Designing a Minibinder for the Chaperone SicP

The target is the chaperone SicP from Castellaniella, possibly a single domain of it, with the sequence: MEEQNDILSRLGDRLGLNLSFGENGKCCLLLDQTLIISIESKSSGWLFYGLLQSSAGWQEKDFWRDLLALNLSLAEQQAGAIAYEPASDALLYTHRLPAAQLDVDDAYEFLGAFANQLEKVRTHLHSQ

The starting design is a 63-residue minibinder: MSEEKYPSKIVRFRGRSLVAGSDIQVVFRRDPETGDRIAILPFDDYYAVYNLDTRTTTIVPRR

Here is the predicted structure of the unmutated complex.
């Protein structure tokens, strides 16, 4: 916990931001004034979340079937996964940075890769 | 230097803009007029309001 806070603080220094995990273990970021990213500290590493959309589009097609097919493609690419959070009725793109790989340089690179993949997933879902 | 509005602190990250707030969390609500699902980031100077239904973000100054 203290070590993960130190790593997040150093990541913040590298980004030019003051980053900290809140009391709920989360740190929130806004990317390009539109994409909400949260980082959750866990003993197994950091779980990155990106907000995608509500379930409002599910009634129009086999949206959930297509979503599962997308998850298969993401798994084949060793990327993250799309999940549903019932409490917020939100689809999330999630990806874990394992504790064994958790240092400032890896977190910096992971954030960039996560942001890129989050945007790709969002664009794909928007085009459907 | 006078920070007029929002965002409180924007940095550049790989050609993107990035903002963080210390000790803030996402708040999920319903828009009272439309019923749309919204996610709110309450930064010091403004709210970033993401409409999950329309997938649009609005920046609302705080008072």
């Amino acid at each position: 916990m203290e070590e993960q806070n130190d790593i997040l603080s150093r990541l913040g220094d590298r980004l030019g931001l003051n980053l900290s995990f809140g009391e709920n273990g989360k740190c929130c970021l806004l990317l390009d004034q539109t994409l909400i990213i949260s980082i959750e500290s866990k003993s197994s590493g950091w779980l990155f979340y990106g907000l995608l959309q509500s379930s409002a589009g599910w009634q129009e097609k086999d949206f959930w079937r297509d979503l599962l097919a997308l998850n298969l493609s993401l798994a084949e690419q060793q990327a993250g996964a799309i999940a549903y959070e019932p409490a917020s009725d939100a689809l999330l793109y999630t990806h874990r940075l394992p504790a064994a790989q958790l240092d400032v340089d890896d977190a910096y690179e992971f954030l960039g890769a996560f942001a890129n993949q989050l945007e790709k997933v969002r664009t794909h879902l928007h085009s459907q | 230097m006078s920070e007029e509005k929002y965002p409180s602190k924007i940095v550049r990250f790989r050609g993107r803009s990035l903002v963080a707030g210390s000790d803030i969390q996402v708040v999920f609500r319903r828009d009272p007029e439309t019923g749309d699902r919204i996610a709110i980031l309450p930064f010091d100077d403004y709210y970033a309001v993401y409409n999950l239904d329309t997938r649009t973000t609005t920046i609302v100054p705080r008072r």

The site spans the target strands carrying L29 to I36 and L51 to S54, their neighboring loops, and helical residues including L15 and several from Y108 to H126. No experiment supports the structures or binding outcomes described here; all are computed. Each variant makes one or more replacements in the running best, which is initially the starting design.

Relative to the running best, Q25H is predicted to disfavor complex formation. Both side chains at this binder loop position rest against target N24, while binder L52 loses contact with target L51. These small differences do not clearly explain the result.

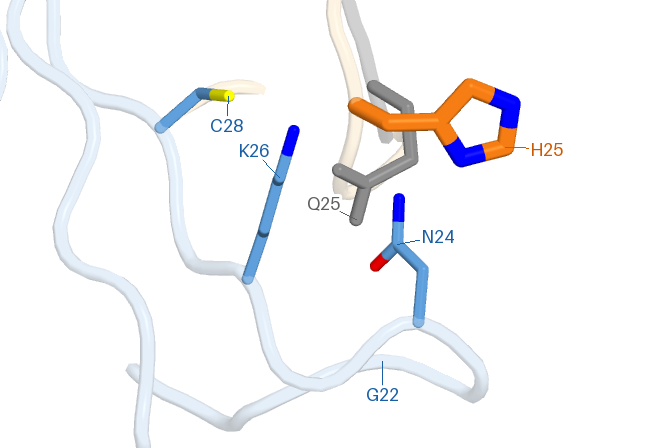
Binder Q25H near target N24 and K26, with the old side chain gray, the new one orange and target residues blue. Here and below, any dashes link polar atoms that lie close in one sampled model; the text counts only contacts that most of the models share.

R55G ranks below the running best in predicted binding. From the binder's sixth strand, arginine packs against and hydrogen bonds to target Q53 and H126. Glycine retains only a backbone hydrogen bond to target R122, so losing the long polar side chain is the likely cost.

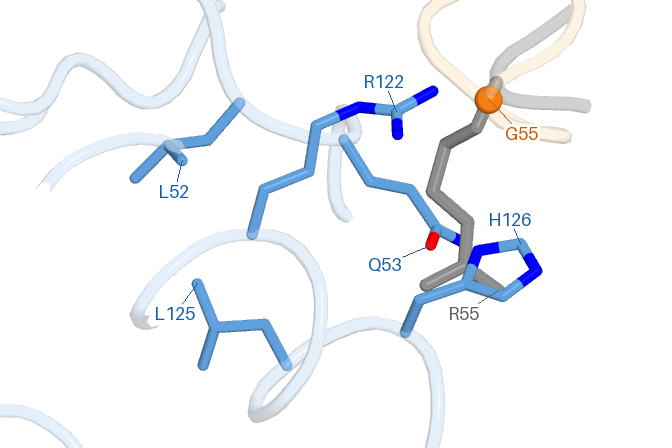
Binder R55G with target Q53, R122 and H126.

K9L+S17Q+F28N leaves the binder's predicted hold much looser. Originally, binder K9 hydrogen bonds to the backbone of target G16, binder S17 pairs with target D32, and binder F28 lies against target L51 and S88. The variant cannot be placed reliably on the target, and any of the three strand replacements could be responsible.

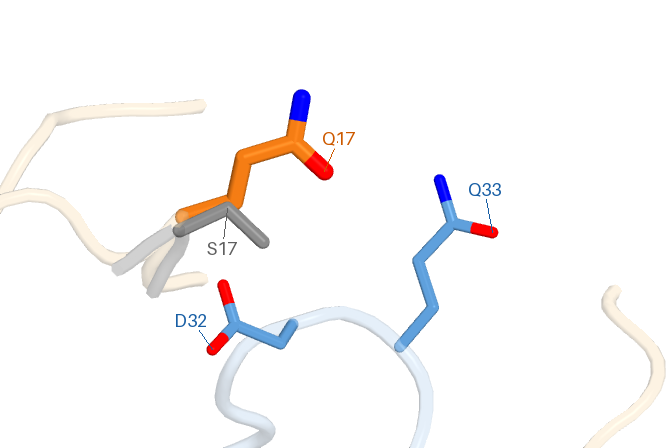
Binder S17Q with target D32 and Q33.

A39W appears in the model to disfavor complex formation. Alanine in the fourth strand only grazes target I36 and L51, whereas tryptophan reaches target L51, S88 and A90. However, binder F28 loses target L51, and binder R37 loses its salt bridge to target D89. The large ring probably gains its contacts at its neighbors' expense.

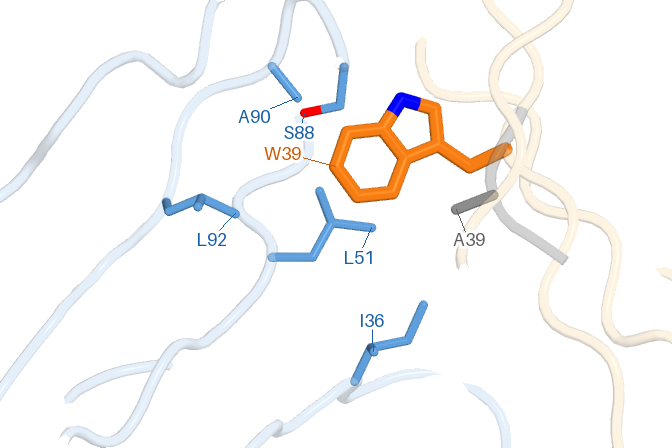
Binder A39W with target L51, S88 and A90.

R14M+S22G+R37K+L52K ranks far below the running best in predicted binding. Binder M14 still touches target Y108 and E109 but cannot form arginine's salt bridge to E109, and binder G22, like serine, merely brushes the target. The two lysines make no lasting contact, giving up the salt bridge from binder R37 to target D89 and the packing and backbone pairing of binder L52 around target S54. The binder also shifts, so the damage cannot be assigned to one replacement.

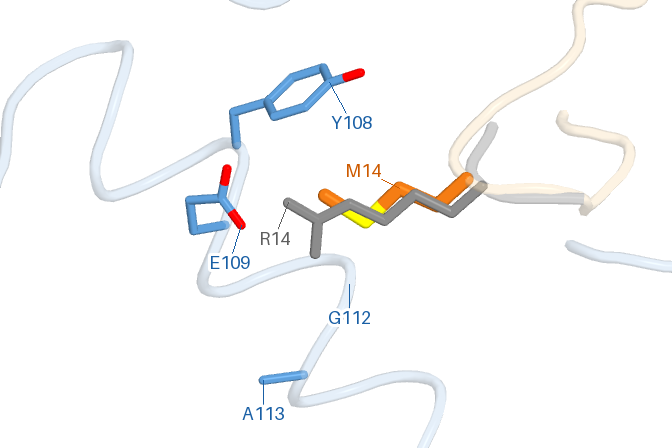
Binder R14M with target Y108 and E109.

A48I leaves the predicted hold tighter. Alanine in the fifth strand scarcely reaches target L30, while isoleucine packs against it, joining binder L41 and F43. Extending this hydrophobic cluster probably explains the gain, although binder L52 also adds a hydrogen bond to target S54. A48I is carried forward in the new running best.

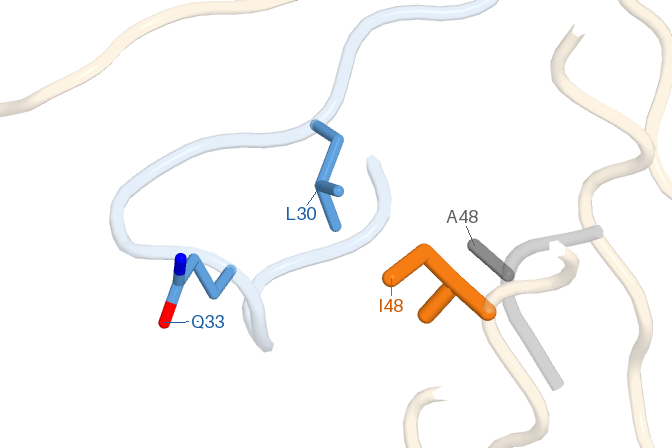
Binder A48I with target L30 and Q33.

Relative to the running best, Y6F+L18I+G21A is predicted to strongly disfavor complex formation. Binder loop positions 6 and 21 have little or no target contact with either residue. In the second strand, binder I18 keeps target L17, L29 and L31 but loses L15, and binder L41 loses target L30. Thinner packing may contribute, as may an alanine where glycine allowed the loop more freedom.

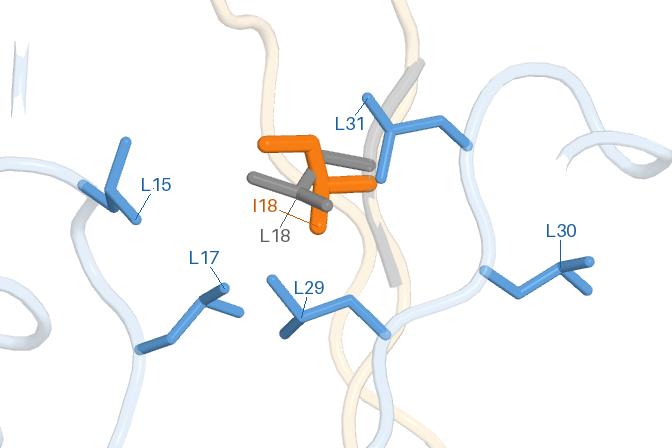
Binder L18I with target L15, L17, L29 and L31.

R55Y ranks below the running best in predicted binding. Here arginine packs against target Q53 and H126 and hydrogen bonds to the backbone of target L125, while tyrosine keeps only the H126 contact. Together with the glycine result, this suggests that the position needs flexible polar reach, which bulk alone does not supply.

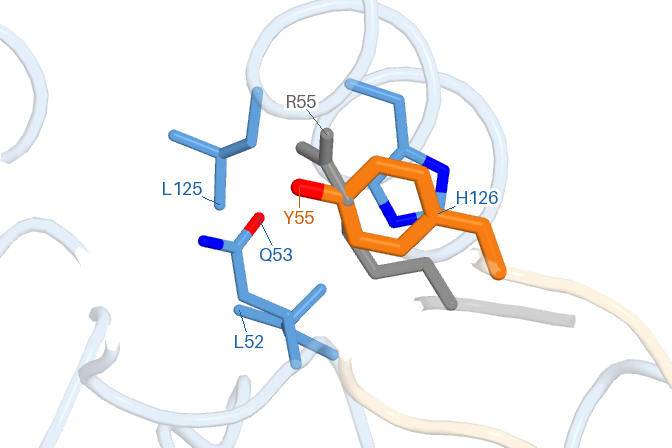
Binder R55Y with target Q53, L125 and H126.

L18W leaves the predicted hold much looser. Tryptophan retains target L29 and L31 and reaches I37, L111 and A115, but abandons L15 and L17. Next door, binder S17 loses a hydrogen bond to the backbone of target D32. The ring seems too large to fit this hydrophobic patch without disturbing the strand pairing.

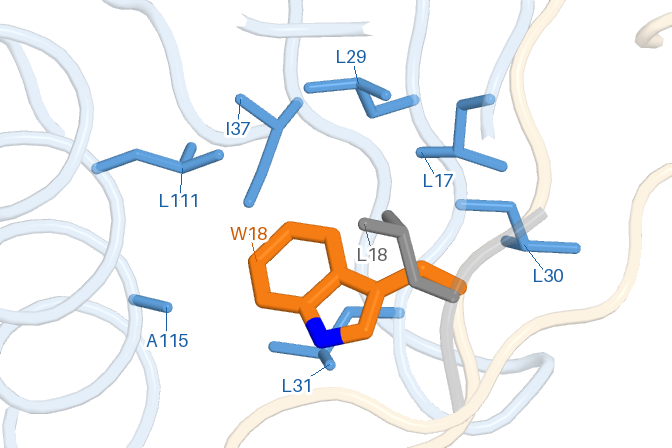
Binder L18W with target L17, L29, L31, I37, L111 and A115.

R14M+L52T+R55Q is expected to disfavor complex formation. Binder M14 again forfeits the salt bridge to target E109. Binder T52 keeps target Q53 and gains a hydrogen bond to H126, but loses target A90 and the pairing with S54. Binder Q55 hydrogen bonds to target H126 yet misses Q53 and L125. Each is a plausible cost, and their shares are unknown.

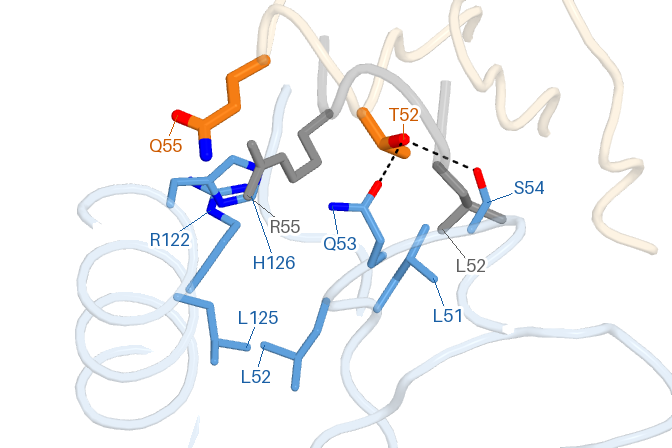
Binder L52T+R55Q with target Q53, S54, L125 and H126.

L18I+Q25E+Y50W+I59R ranks far below the running best in predicted binding. Binder I18 again misses target L15, and binder E25 loses glutamine's hydrogen bonds to target N24 and K26. In the fifth strand, binder W50 trades target L51 and tyrosine's hydrogen bond to the backbone of target L52 for contact with T34. Binder R59 loses a marginal contact with target Q33. The losses may well add up.

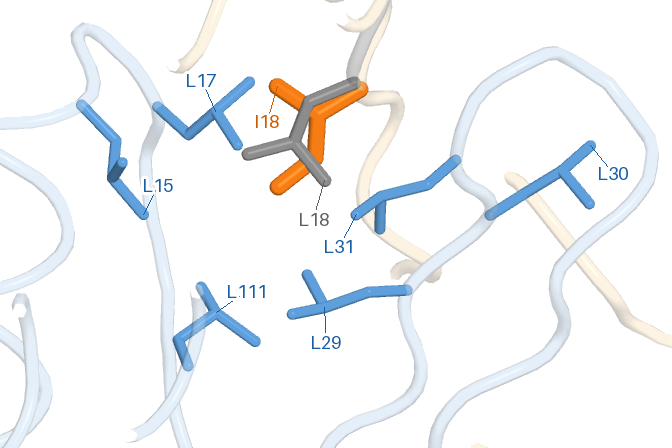
Binder L18I with target L15, L17, L29 and L31.

R16V leaves the predicted hold much looser. From the second strand, arginine lies against target L31, forms salt bridges with target D32 and E119, and hydrogen bonds to target N116. With valine, which is short and uncharged, no reliable complex emerges. This single replacement points to the arginine as an anchor.

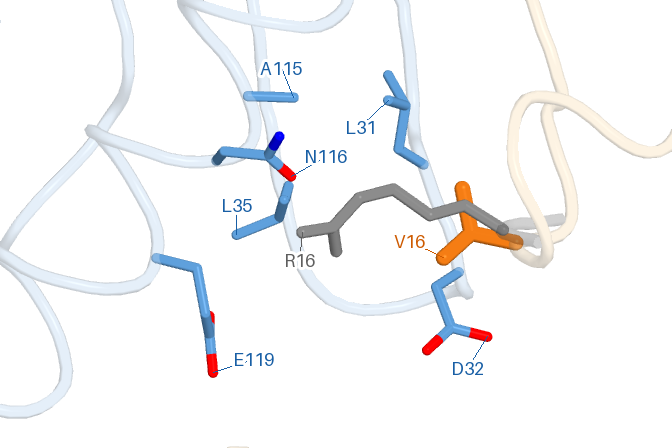
Binder R16V with target D32, N116 and E119.

Relative to the running best, V19K+R37K+A39F is predicted to strongly disfavor complex formation. Beforehand, binder V19 pairs with the backbone of target L30, binder R37 forms a salt bridge with target D89, and binder A39 grazes target L51. The variant has no dependable bound position. Crowding at 39 and a lost salt bridge would fit earlier variants, but neither can be confirmed.

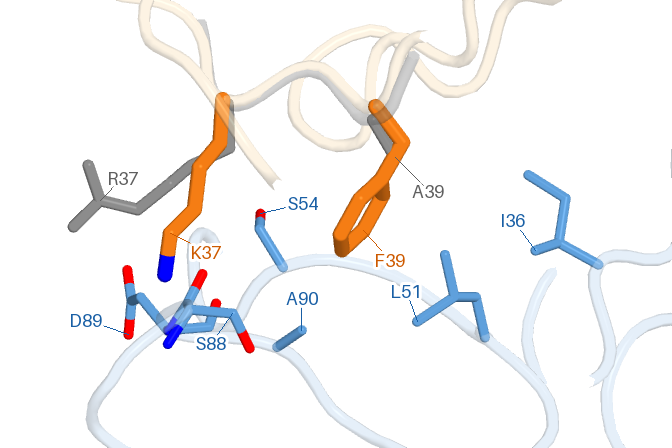
Binder R37K+A39F, laid onto the earlier design's pose, with target L51, S88 and D89.

Y50M ranks below the running best in predicted binding. Methionine keeps target I36 and L51 and exchanges R122 for Q53, but has no hydroxyl to bond with the backbone of target L52. Binder L52 and D53 also each lose a hydrogen bond to target S54. Tyrosine probably suits this spot because it both packs and hydrogen bonds.

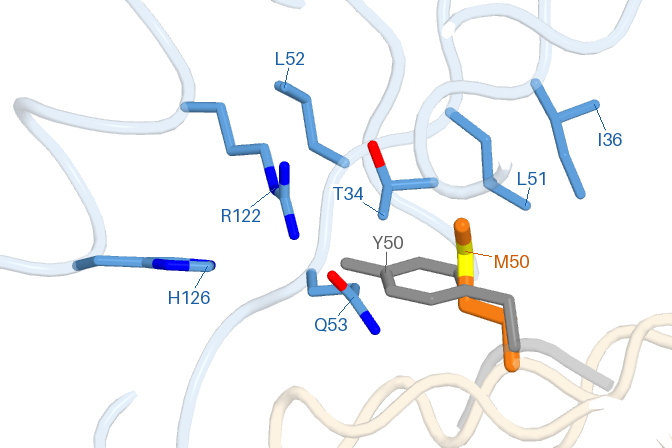
Binder Y50M with target I36, L51, L52, Q53 and R122.

V19M leaves the predicted hold about as it was. The backbone pairing with target L30 survives, and methionine adds packing there, perhaps offset as binder L18 loses target L29 and binder Y50 loses target I36. The running best keeps valine.

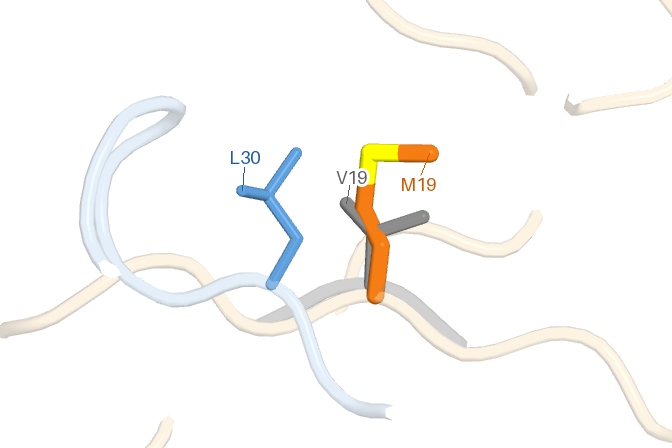
Binder V19M with target L30.

Y6F+V19A+S22E+L52M appears in the model to favor complex formation. Binder F6 stays clear of the target, binder A19 preserves the pairing with target L30, and binder E22 gives up a hydrogen bond to target S20. Binder M52 keeps leucine's contacts with target Q53, S54 and A90 and adds L51. That fuller packing is a plausible source of the gain, though it is not tested alone. All four replacements enter the running best.

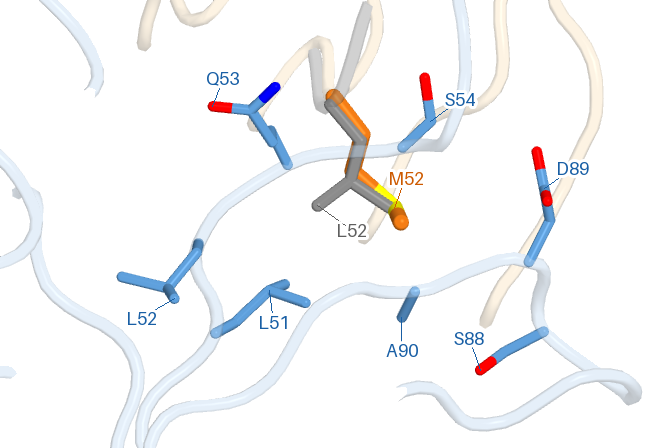
Binder L52M with target L51, Q53, S54 and A90.

D53A ranks about level with the running best in predicted binding. The loop aspartate hydrogen bonds to target S54 and touches A56, while alanine only skims both. Binder R37 exchanges its salt bridge to target D89 for contacts with S88. The aspartate's contacts seem dispensable, but the running best retains it.

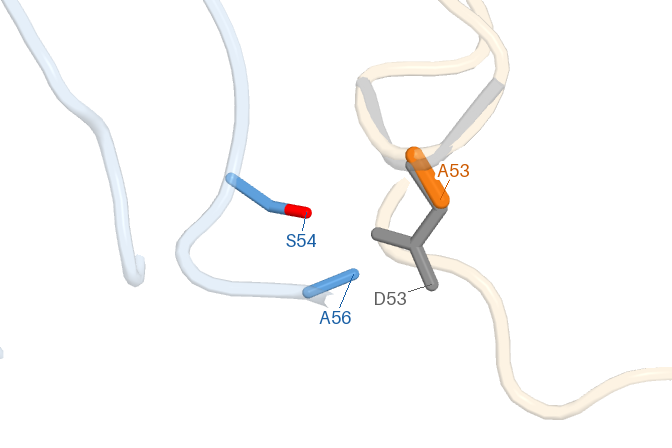
Binder D53A with target S54 and A56.

R14K+S17T+L18I leaves the predicted hold tighter. Binder K14 preserves the salt bridge to target E109, and binder T17 preserves the hydrogen bonds to target D32. Binder L18 by now touches only target L15 and L31, whereas isoleucine covers L17 and L29 as well. L18I earlier missed target L15 in two much poorer variants, so its effect may depend on its neighbors, or their other replacements may have caused those losses. All three replacements are carried forward.

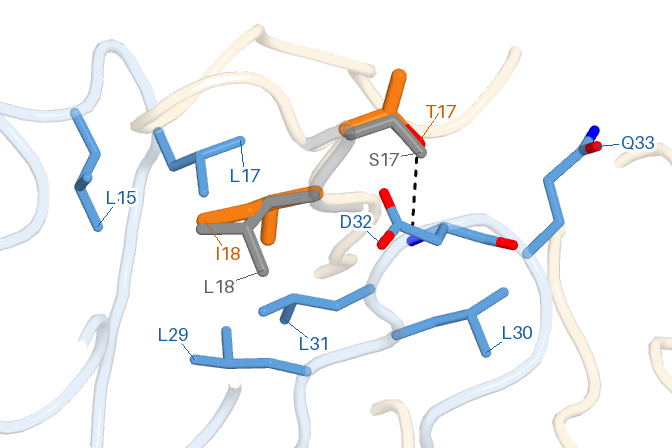
Binder L18I+S17T with target L15, L17, L29, L31 and D32.

The best design overall carries Y6F+R14K+S17T+L18I+V19A+S22E+A48I+L52M. It has a confidently modelled interface and is predicted to bind far better than the start. Its sequence is: MSEEKFPSKIVRFKGRTIAAGEDIQVVFRRDPETGDRIAILPFDDYYIVYNMDTRTTTIVPRR

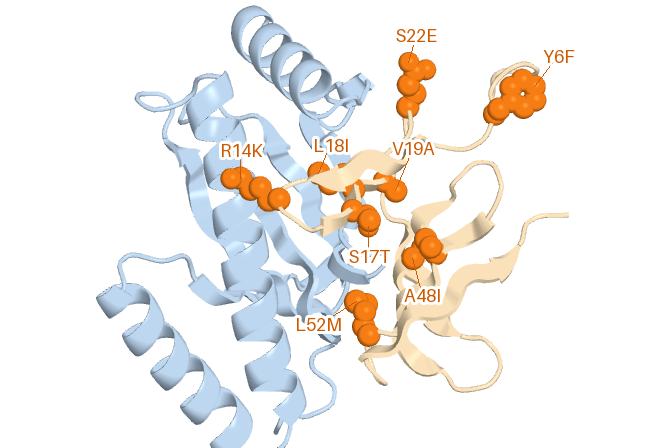
The final complex, with the target pale blue, the binder pale orange and side chains that differ from the start as orange spheres.

For this target, the predictions favor backbone pairing from binder positions 17 and 19 to target D32 and L30, and from binder position 52 to target S54. Hydrophobic side chains surround these bonds: binder F13 against target Y108 and L111, leucine or isoleucine at 18 among the target's leucines, binder L41, F43 and I48 around target L30, and methionine or leucine at 52.

Among polar contacts, the predictions favor binder R16 facing target D32 and E119, tyrosine at 50, and arginine at 55. The best designs also keep positive charges at binder positions 14 and 37, opposite target E109 and D89, and glutamine at 25. Binder positions 19 and 53 appear more tolerant. The changes to avoid are large rings at 18 or 39 and replacements that strip positions 16, 50 or 55 of their hydrogen bonds.